# Nanobody substitutions against a RelE/ParE family toxin

The target is a RelE/ParE family toxin from a type II toxin-antitoxin system of Marivirga, or possibly one domain of it. The binder is a nanobody of 123 residues.

Target sequence: MEVVITEPAEKSLKNIYCRFEADIAIKFTNKILDRADTLQTFSNRGRLVDELQSLQQEHRYIIERNYKIIAKQKNAKVYVTDVFDMNNDPGKIKINHQS

Starting binder: QVKLEESGGGSVQAGGSLRLSCAASGHISSNSTMGWFRQVPGKEREGVARILLRLGFPWYADSVRDRFTISQDNAKNTVYLQMNSLKLEDTAIYYCTLLSTVSGLRISPDEVWGQGTQVTVSS

In silico complex, binder last:
Amino acid sequence: MEVVITEPAEKSLKNIYCRFEADIAIKFTNKILDRADTLQTFSNRGRLVDELQSLQQEHRYIIERNYKIIAKQKNAKVYVTDVFDMNNDPGKIKINHQS
Amino acid sequence: QVKLEESGGGSVQAGGSLRLSCAASGHISSNSTMGWFRQVPGKEREGVARILLRLGFPWYADSVRDRFTISQDNAKNTVYLQMNSLKLEDTAIYYCTLLSTVSGLRISPDEVWGQGTQVTVSS
């Protein structure tokens, strides 16, 4: 199943890649992407995201370090909709999924 | 085994432009970063620019920001460094590098370096 990084998730990853020093930036970004790529095989992995249940899209998350990798399935693809820093207010997860 | 072939170096007058190319042969992960470091004899190597191949995120050292542009051609496993408005202090050996970190928190021993290409800027 194809894993697609959406624009909101790209913005989070770009912030990590561009703000940390090279060795940290590359390692964190690669580990997050490698973890997200496991959804190609295990597409229903993770716990439901409580903050997004009202959307009825069954968003799930898996964890890498202090980040939630938030994803949903649609049309035989897995969309990564956010890479959320767990040190932030969980209410921001809902805000990040509003158009 | 991944090998890097660099090209595009040479001599140019200040204010001129050069374009460096770096082609990777062999298998590379899309989660890899490619880029350039440069070294002036007697000084430590410094990072110039890098790009995350999968998503195209560029990073630039402050000293080259807005003058240099890194780009990629994923079909050819090649990255380019367009160097504009060159200054005397840009004179250095430029090394292409491939950074592929699959495990741990540090850059892994899968770091690959090119042979280096000389860039000389004269007045």

The site is mostly helical, spanning target residues Glu10 to Asp37 and mixing nonpolar, polar and charged side chains. Numbering is sequential along each chain, not by an antibody scheme. All structures and outcomes here come from computation, not from laboratory measurement.

Each trial alters the baseline, meaning the best design so far, and is compared with it.

## Trial 1

What would you expect if R50K were applied to the binder?

Prediction: Expect much weaker binding. Binder Arg50, in CDR2, hydrogen-bonds to the backbone of target Tyr17 and rests against that residue and Ala22. With lysine, no reliable complex emerges. The charge is conserved, so arginine's reach and flat guanidinium group are probably what matter.

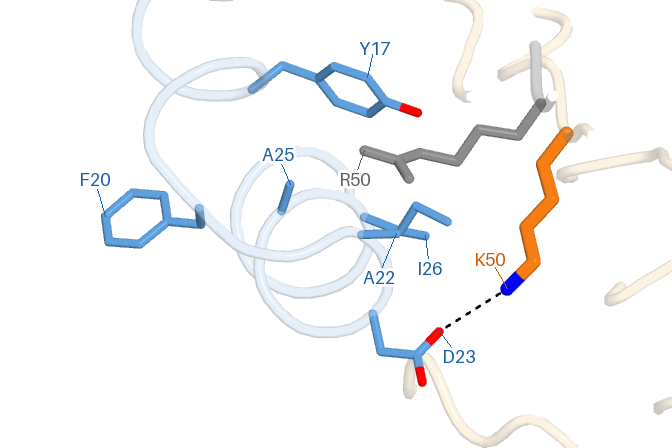
R50K near target Tyr17, Ala22 and Ile26, with the old side chain gray, the new one orange and target residues blue. Dashes in these pictures mark polar contacts in a single prediction; only those that persist from model to model count as bonds in the text.

## Trial 2

Were the binder to carry L55V, how would it fare against the baseline?

Prediction: Likely far worse. Binder Leu55, in CDR2, lies against target Glu10 and Leu33, and the valine variant cannot be placed with confidence. Valine is also hydrophobic but may be too short to span this surface.

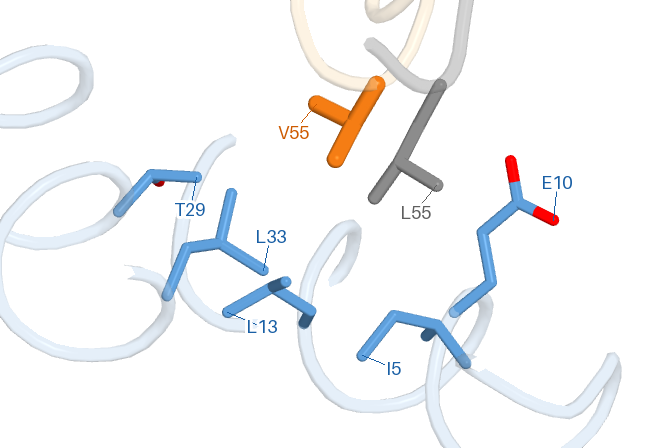
L55V near target Glu10, Leu13 and Leu33.

## Trial 3

Should R50Q with L55T and I107R be considered a predicted gain of binding?

Prediction: No, a large loss is expected. The binder gives up Arg50 at target Tyr17, Leu55 at target Leu33, and CDR3's Ile107 at target Asp23. The resulting pose is uncertain. Blame cannot be divided, though positions 50 and 55 are already sensitive to milder substitutions.

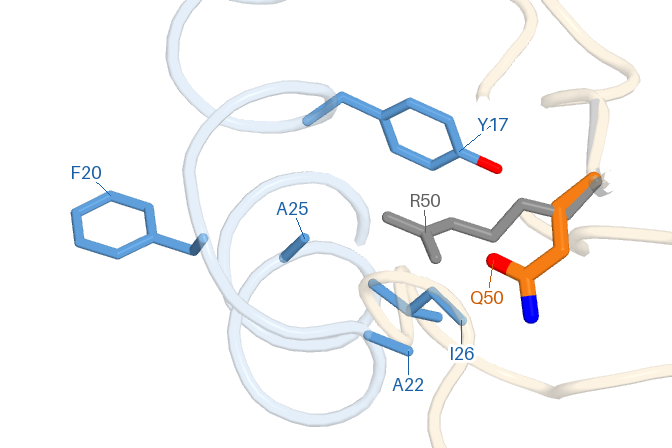
R50Q overlaid on the earlier pose, near target Tyr17, Ala22 and Ile26.

## Trial 4

What is the expected affinity change for F57Y?

Prediction: A large decrease. Binder Phe57, in CDR2, nestles among target Glu10, Leu13, Lys14 and Tyr17. Tyrosine adds only a hydroxyl, yet leaves no trustworthy pose. That group may lack room or a hydrogen-bonding partner.

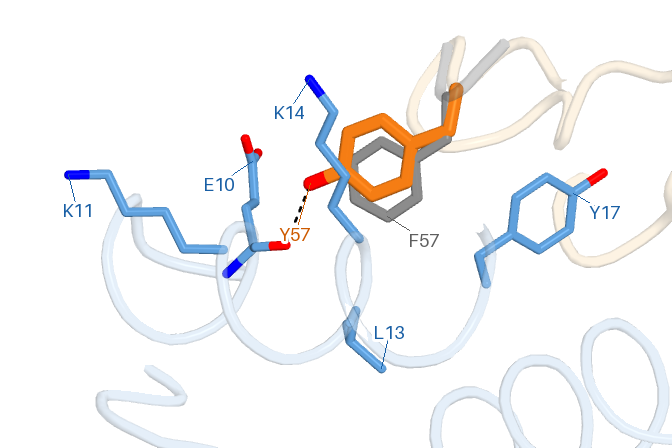
F57Y near target Glu10, Leu13, Lys14 and Tyr17.

## Trial 5

What would you expect from N31R together with L52Q?

Prediction: Expect weaker binding. Binder Asn31, in CDR1, touches target Leu33 and hydrogen-bonds to Asn30 and Asp34. Binder Leu52, in CDR2, leans on target Tyr17 and bonds to it through the backbone. The variant's placement is unresolved, and either added bulk at 31 or added polarity at 52 could be responsible.

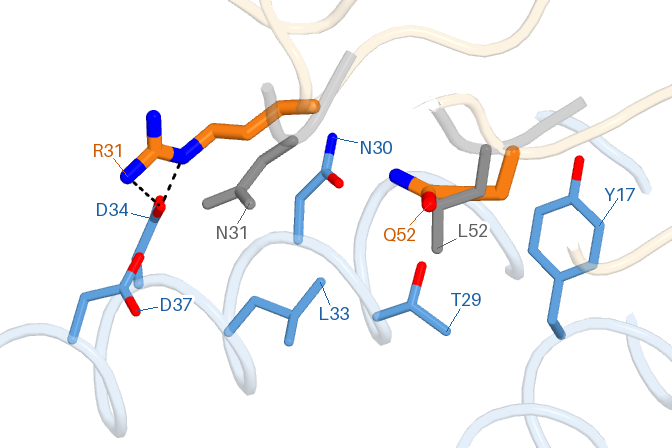
N31R and L52Q near target Tyr17, Asn30, Leu33 and Asp34.

## Trial 6

With N31K alone, how would the binder fare?

Prediction: Likely on par with the baseline. Binder Lys31 keeps the backbone bond to target Asn30 and forms a salt bridge with Asp34, but leaves Leu33. Binder Arg54 also pairs with target Asp34, while binder Leu55 loses target Glu10. Gains and losses appear to cancel, and the starting design remains the baseline.

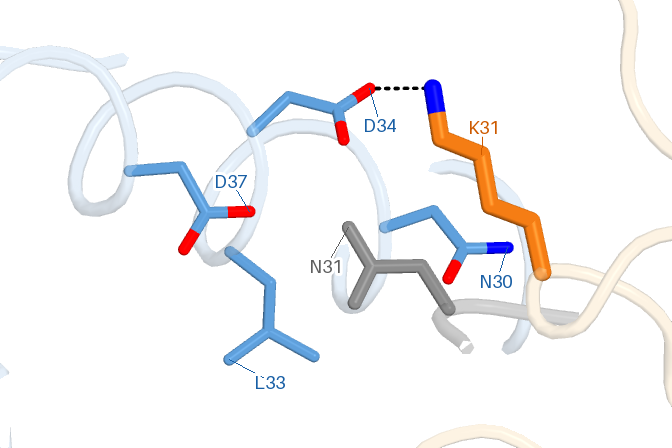
N31K near target Asn30, Leu33, Asp34 and Asp37.

## Trial 7

Does R54G with G104S count as a predicted gain of binding?

Prediction: No, binding is expected to fall sharply. Binder Arg54, in CDR2, lies across target Leu33 and forms a salt bridge with Asp37, whereas CDR3's Gly104 only grazes target Lys27 and Lys31. No dependable complex results. Deleting the arginine side chain is the more obvious suspect, but serine could also distort CDR3.

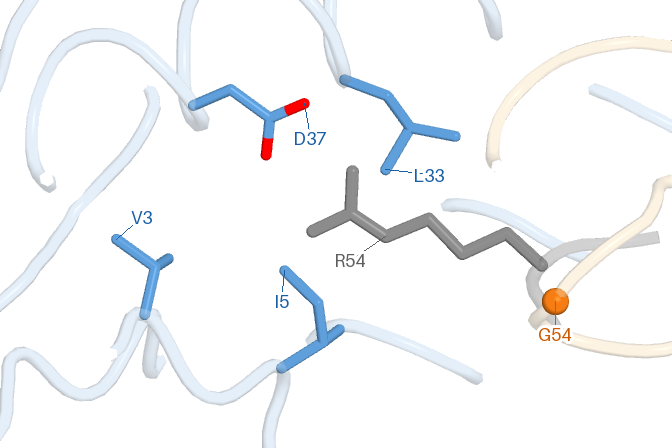
R54G near target Leu33 and Asp37.

## Trial 8

What affinity change is expected for R106N?

Prediction: A large decrease. Binder Arg106, in CDR3, merely brushes target Lys27, yet the asparagine variant has no convincing pose. So faint a contact does not explain the result.

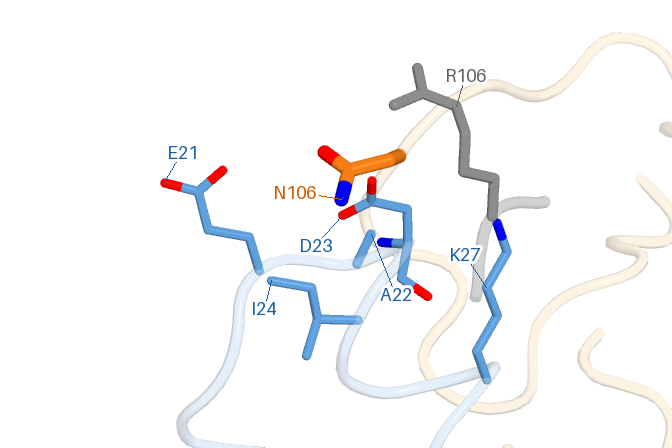
R106N overlaid on the earlier pose, near target Glu21, Asp23 and Lys27.

## Trial 9

What would you expect if R50K, I51N and R106P were combined?

Prediction: Expect much weaker binding. Besides Arg50, the binder loses Ile51 and Arg106, which skim target Tyr17 and Lys27 respectively. Again the complex is poorly defined. R50K alone produces a large predicted loss, so little can be learned about its companions.

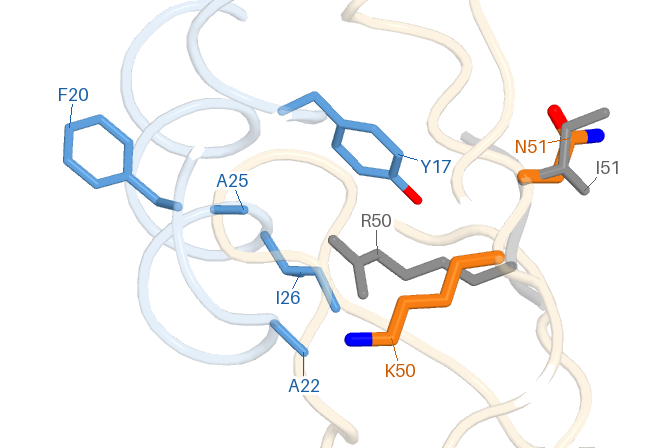
R50K and I51N overlaid on the earlier pose, near target Tyr17, Ala22 and Ile26.

## Trial 10

Were the binder to carry I107N, how would it compare?

Prediction: Likely better than the baseline. Binder Ile107 sits against target Asp23, while asparagine makes no lasting contact with the target. A nonpolar group beside a carboxylate may be a poor match, though the contacts do not establish the cause. I107N is carried forward.

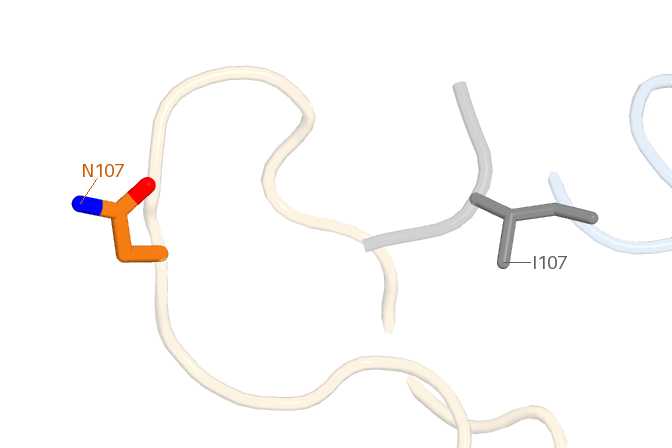
I107N, with no target residue near enough to be drawn.

## Trial 11

Should R54N be considered a predicted gain of binding?

Prediction: No, a large loss is expected, and the pose becomes uncertain. Asparagine lacks both the charge that binder Arg54 offers target Asp37 and the long stem it lays over Leu33. Together with trial 7, this suggests that the position needs length, positive charge or both.

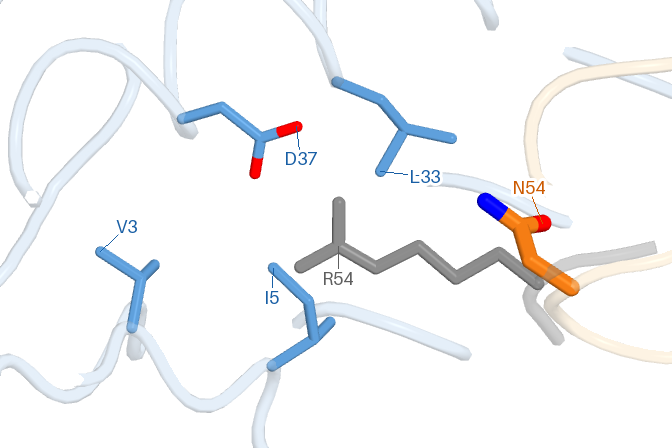
R54N near target Leu33 and Asp37.

## Trial 12

What is the expected affinity change for T33I?

Prediction: A decrease. Binder Thr33, in CDR1, touches target Ile26 and hydrogen-bonds to Tyr17. Isoleucine keeps the first contact but has no hydroxyl for the second. Binder Arg50, Phe57 and Trp59 make new contacts with target Tyr17, apparently without compensating for the lost bond.

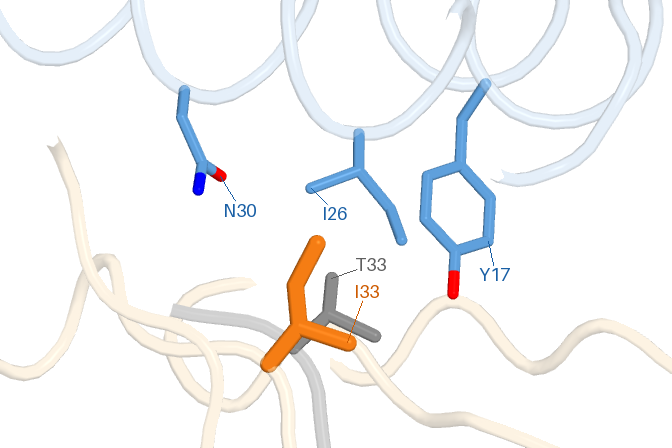
T33I near target Tyr17, Ile26 and Asn30.

## Trial 13

What would you expect from L99I, N107D and P109V, all in CDR3?

Prediction: Expect stronger binding. Binder Ile99 meets target Ile26 just as leucine does. Positions 107 and 109, previously unengaged, now both lie against target Lys27, and Asp107 adds a backbone hydrogen bond to it and a salt bridge with target Arg65. Binder Thr101 also gains contact with target Lys31.

An acidic residue plausibly suits this basic patch, but no substitution is isolated. All three join the baseline.

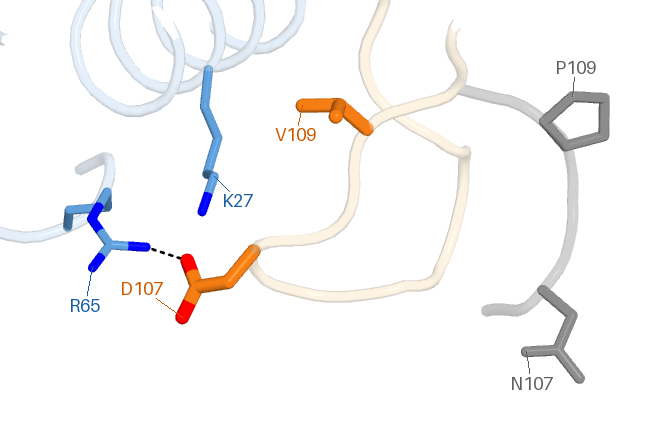
N107D and P109V near target Lys27 and Arg65.

## Trial 14

How would a binder carrying S29F, T33D and D107S fare?

Prediction: Likely worse than the baseline. Binder Ser107 loses the salt bridge with target Arg65 and scarcely reaches Lys27. In CDR1, Phe29 loses serine's marginal contact with target Asp34, while Asp33 preserves threonine's contacts with target Tyr17 and Ile26. Binder Arg50 no longer bonds to the backbone of target Tyr17. Either that bond or the salt bridge could account for the decline.

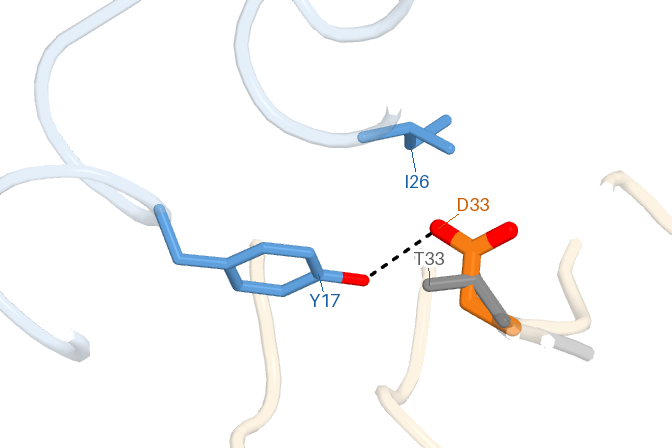
T33D near target Tyr17 and Ile26.

## Trial 15

Is F57Y with T101Q a predicted gain of binding?

Prediction: No, a steep loss is expected, with no credible pose. Binder Thr101, in CDR3, hydrogen-bonds to target Asn30 and Asp34 and touches Lys31, an arrangement that the longer glutamine might upset. However, F57Y is already damaging alone in trial 4, so the effect of T101Q stays unknown.

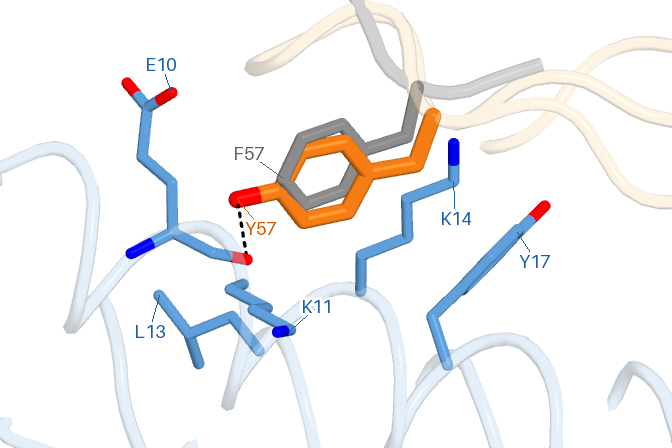
F57Y near target Glu10, Leu13, Lys14 and Tyr17.

## Trial 16

What affinity change is expected for L55F?

Prediction: None to speak of. Binder Phe55 keeps leucine's contacts with target Glu10 and Leu33 and extends to Ile5 and Leu13. Meanwhile, binder Leu52 loses target Leu33, and binder Thr101 loses its bond to target Asn30. The patch seems to accept a larger hydrophobic group, at some cost elsewhere. The baseline is unchanged.

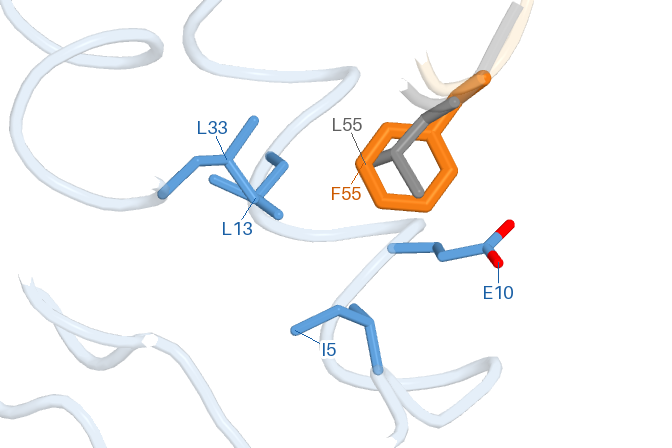
L55F near target Ile5, Glu10, Leu13 and Leu33.

## Trial 17

What would you expect if N31S were paired with F57Y?

Prediction: Expect much weaker binding. Binder Ser31 retains target Leu33 and Asp34, trading a bond to Asp37 for a backbone bond to Asn30. Binder Tyr57 touches only target Lys14, losing Glu10, Leu13 and Tyr17, which supports the idea that the hydroxyl does not fit. Binder Thr101 also loses its bond to target Asn30, and binder Glu111 comes close to the like-charged target Asp23.

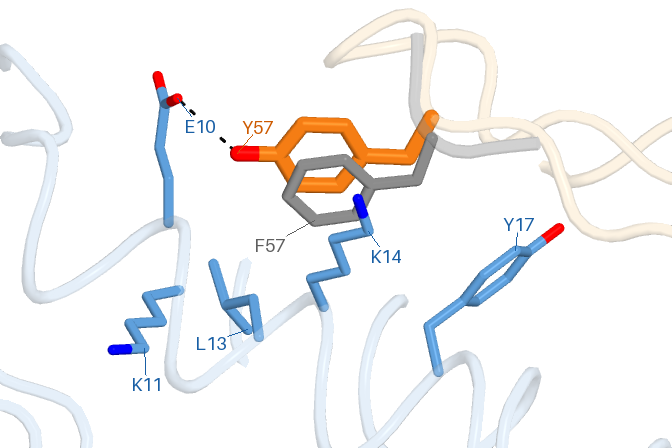
F57Y beside target Glu10, Leu13, Lys14 and Tyr17.

## Trial 18

Were the binder to carry V102W and S108D, how would it fare?

Prediction: Likely level with the baseline. In the binder's CDR3, Trp102 only brushes target Lys31, as valine does, and Asp108 just reaches the same lysine, where serine has no regular contact. Both positions seem too peripheral for bulk or charge to count. Neither substitution is kept.

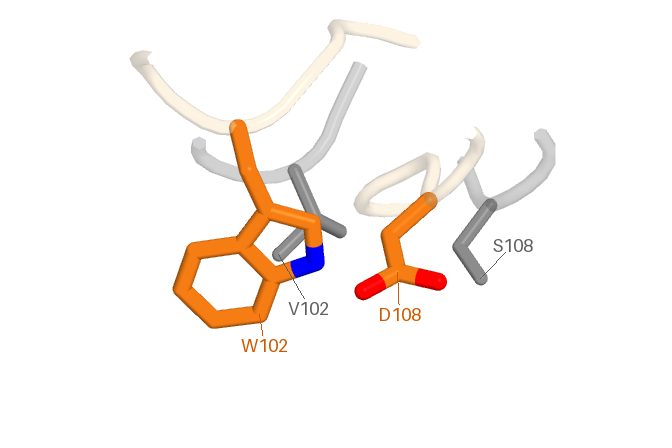
V102W and S108D, with no target residue near enough to be drawn.

## Trial 19

Should L55F with E111A be considered a predicted gain of binding?

Prediction: Yes, it is expected to gain binding. Binder Phe55 again covers target Ile5, Glu10, Leu13 and Leu33, and binder Leu52 again loses Leu33, but this time Thr101 keeps its bond to target Asn30. Position 111, in CDR3, has no consistent target contact as either glutamate or alanine.

Since L55F alone is neutral on the same baseline, E111A appears to make the difference, by itself or with Phe55. It may relieve repulsion from target Asp23, although that close approach is seen only in trial 17. Both substitutions are kept.

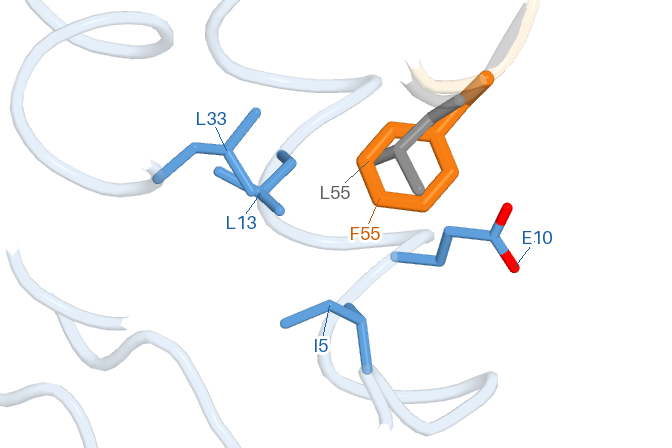
L55F beside target Ile5, Glu10, Leu13 and Leu33.

## What this target wants from a binder

The best design comes from trial 19 and differs from the start by L55F, L99I, I107D, P109V and E111A. It is predicted to bind far better than the starting binder, with a confidently modelled interface.

Final binder: QVKLEESGGGSVQAGGSLRLSCAASGHISSNSTMGWFRQVPGKEREGVARILLRFGFPWYADSVRDRFTISQDNAKNTVYLQMNSLKLEDTAIYYCTLISTVSGLRDSVDAVWGQGTQVTVSS

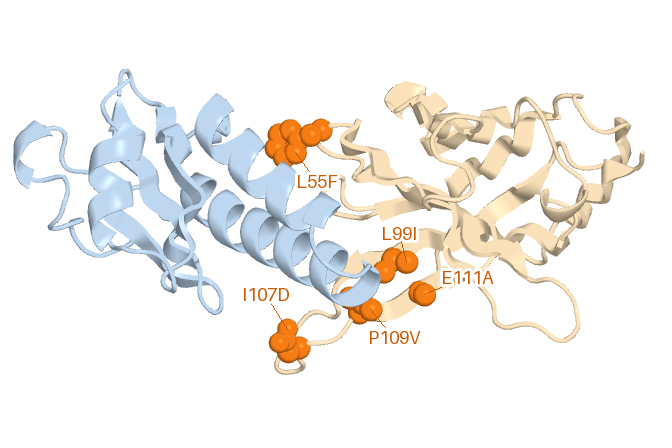
The final complex, with the target pale blue, the binder pale orange and side chains that differ from the start as orange spheres.

The predictions favor a CDR2 that carries most of the interface. Binder position 50 calls for arginine against target Tyr17, and position 54 for arginine across target Leu33 to Asp37. Position 57 prefers phenylalanine, between target Leu13 and Tyr17, while position 55 takes a sizeable hydrophobic side chain, leucine or phenylalanine.

In CDR1, they favor a hydrogen-bonding side chain at 33, such as threonine, facing target Tyr17. Position 31 accepts asparagine or lysine near target Asp34.

In CDR3, the favored design keeps Thr101 at target Asn30 and Arg106, which ends up with a backbone hydrogen bond to target Lys31. Ile99 at target Ile26, Asp107 at Arg65 and Val109 at Lys27 are supported as a group, and alanine is preferred to glutamate at 111 alongside Phe55.

The predictions argue against shortening the binder's side chains at 50, 54, 55 or 106, adding a hydroxyl at 57, or placing isoleucine at 33 or 107. Even conservative substitutions such as R50K, L55V and F57Y carry large predicted costs on this surface.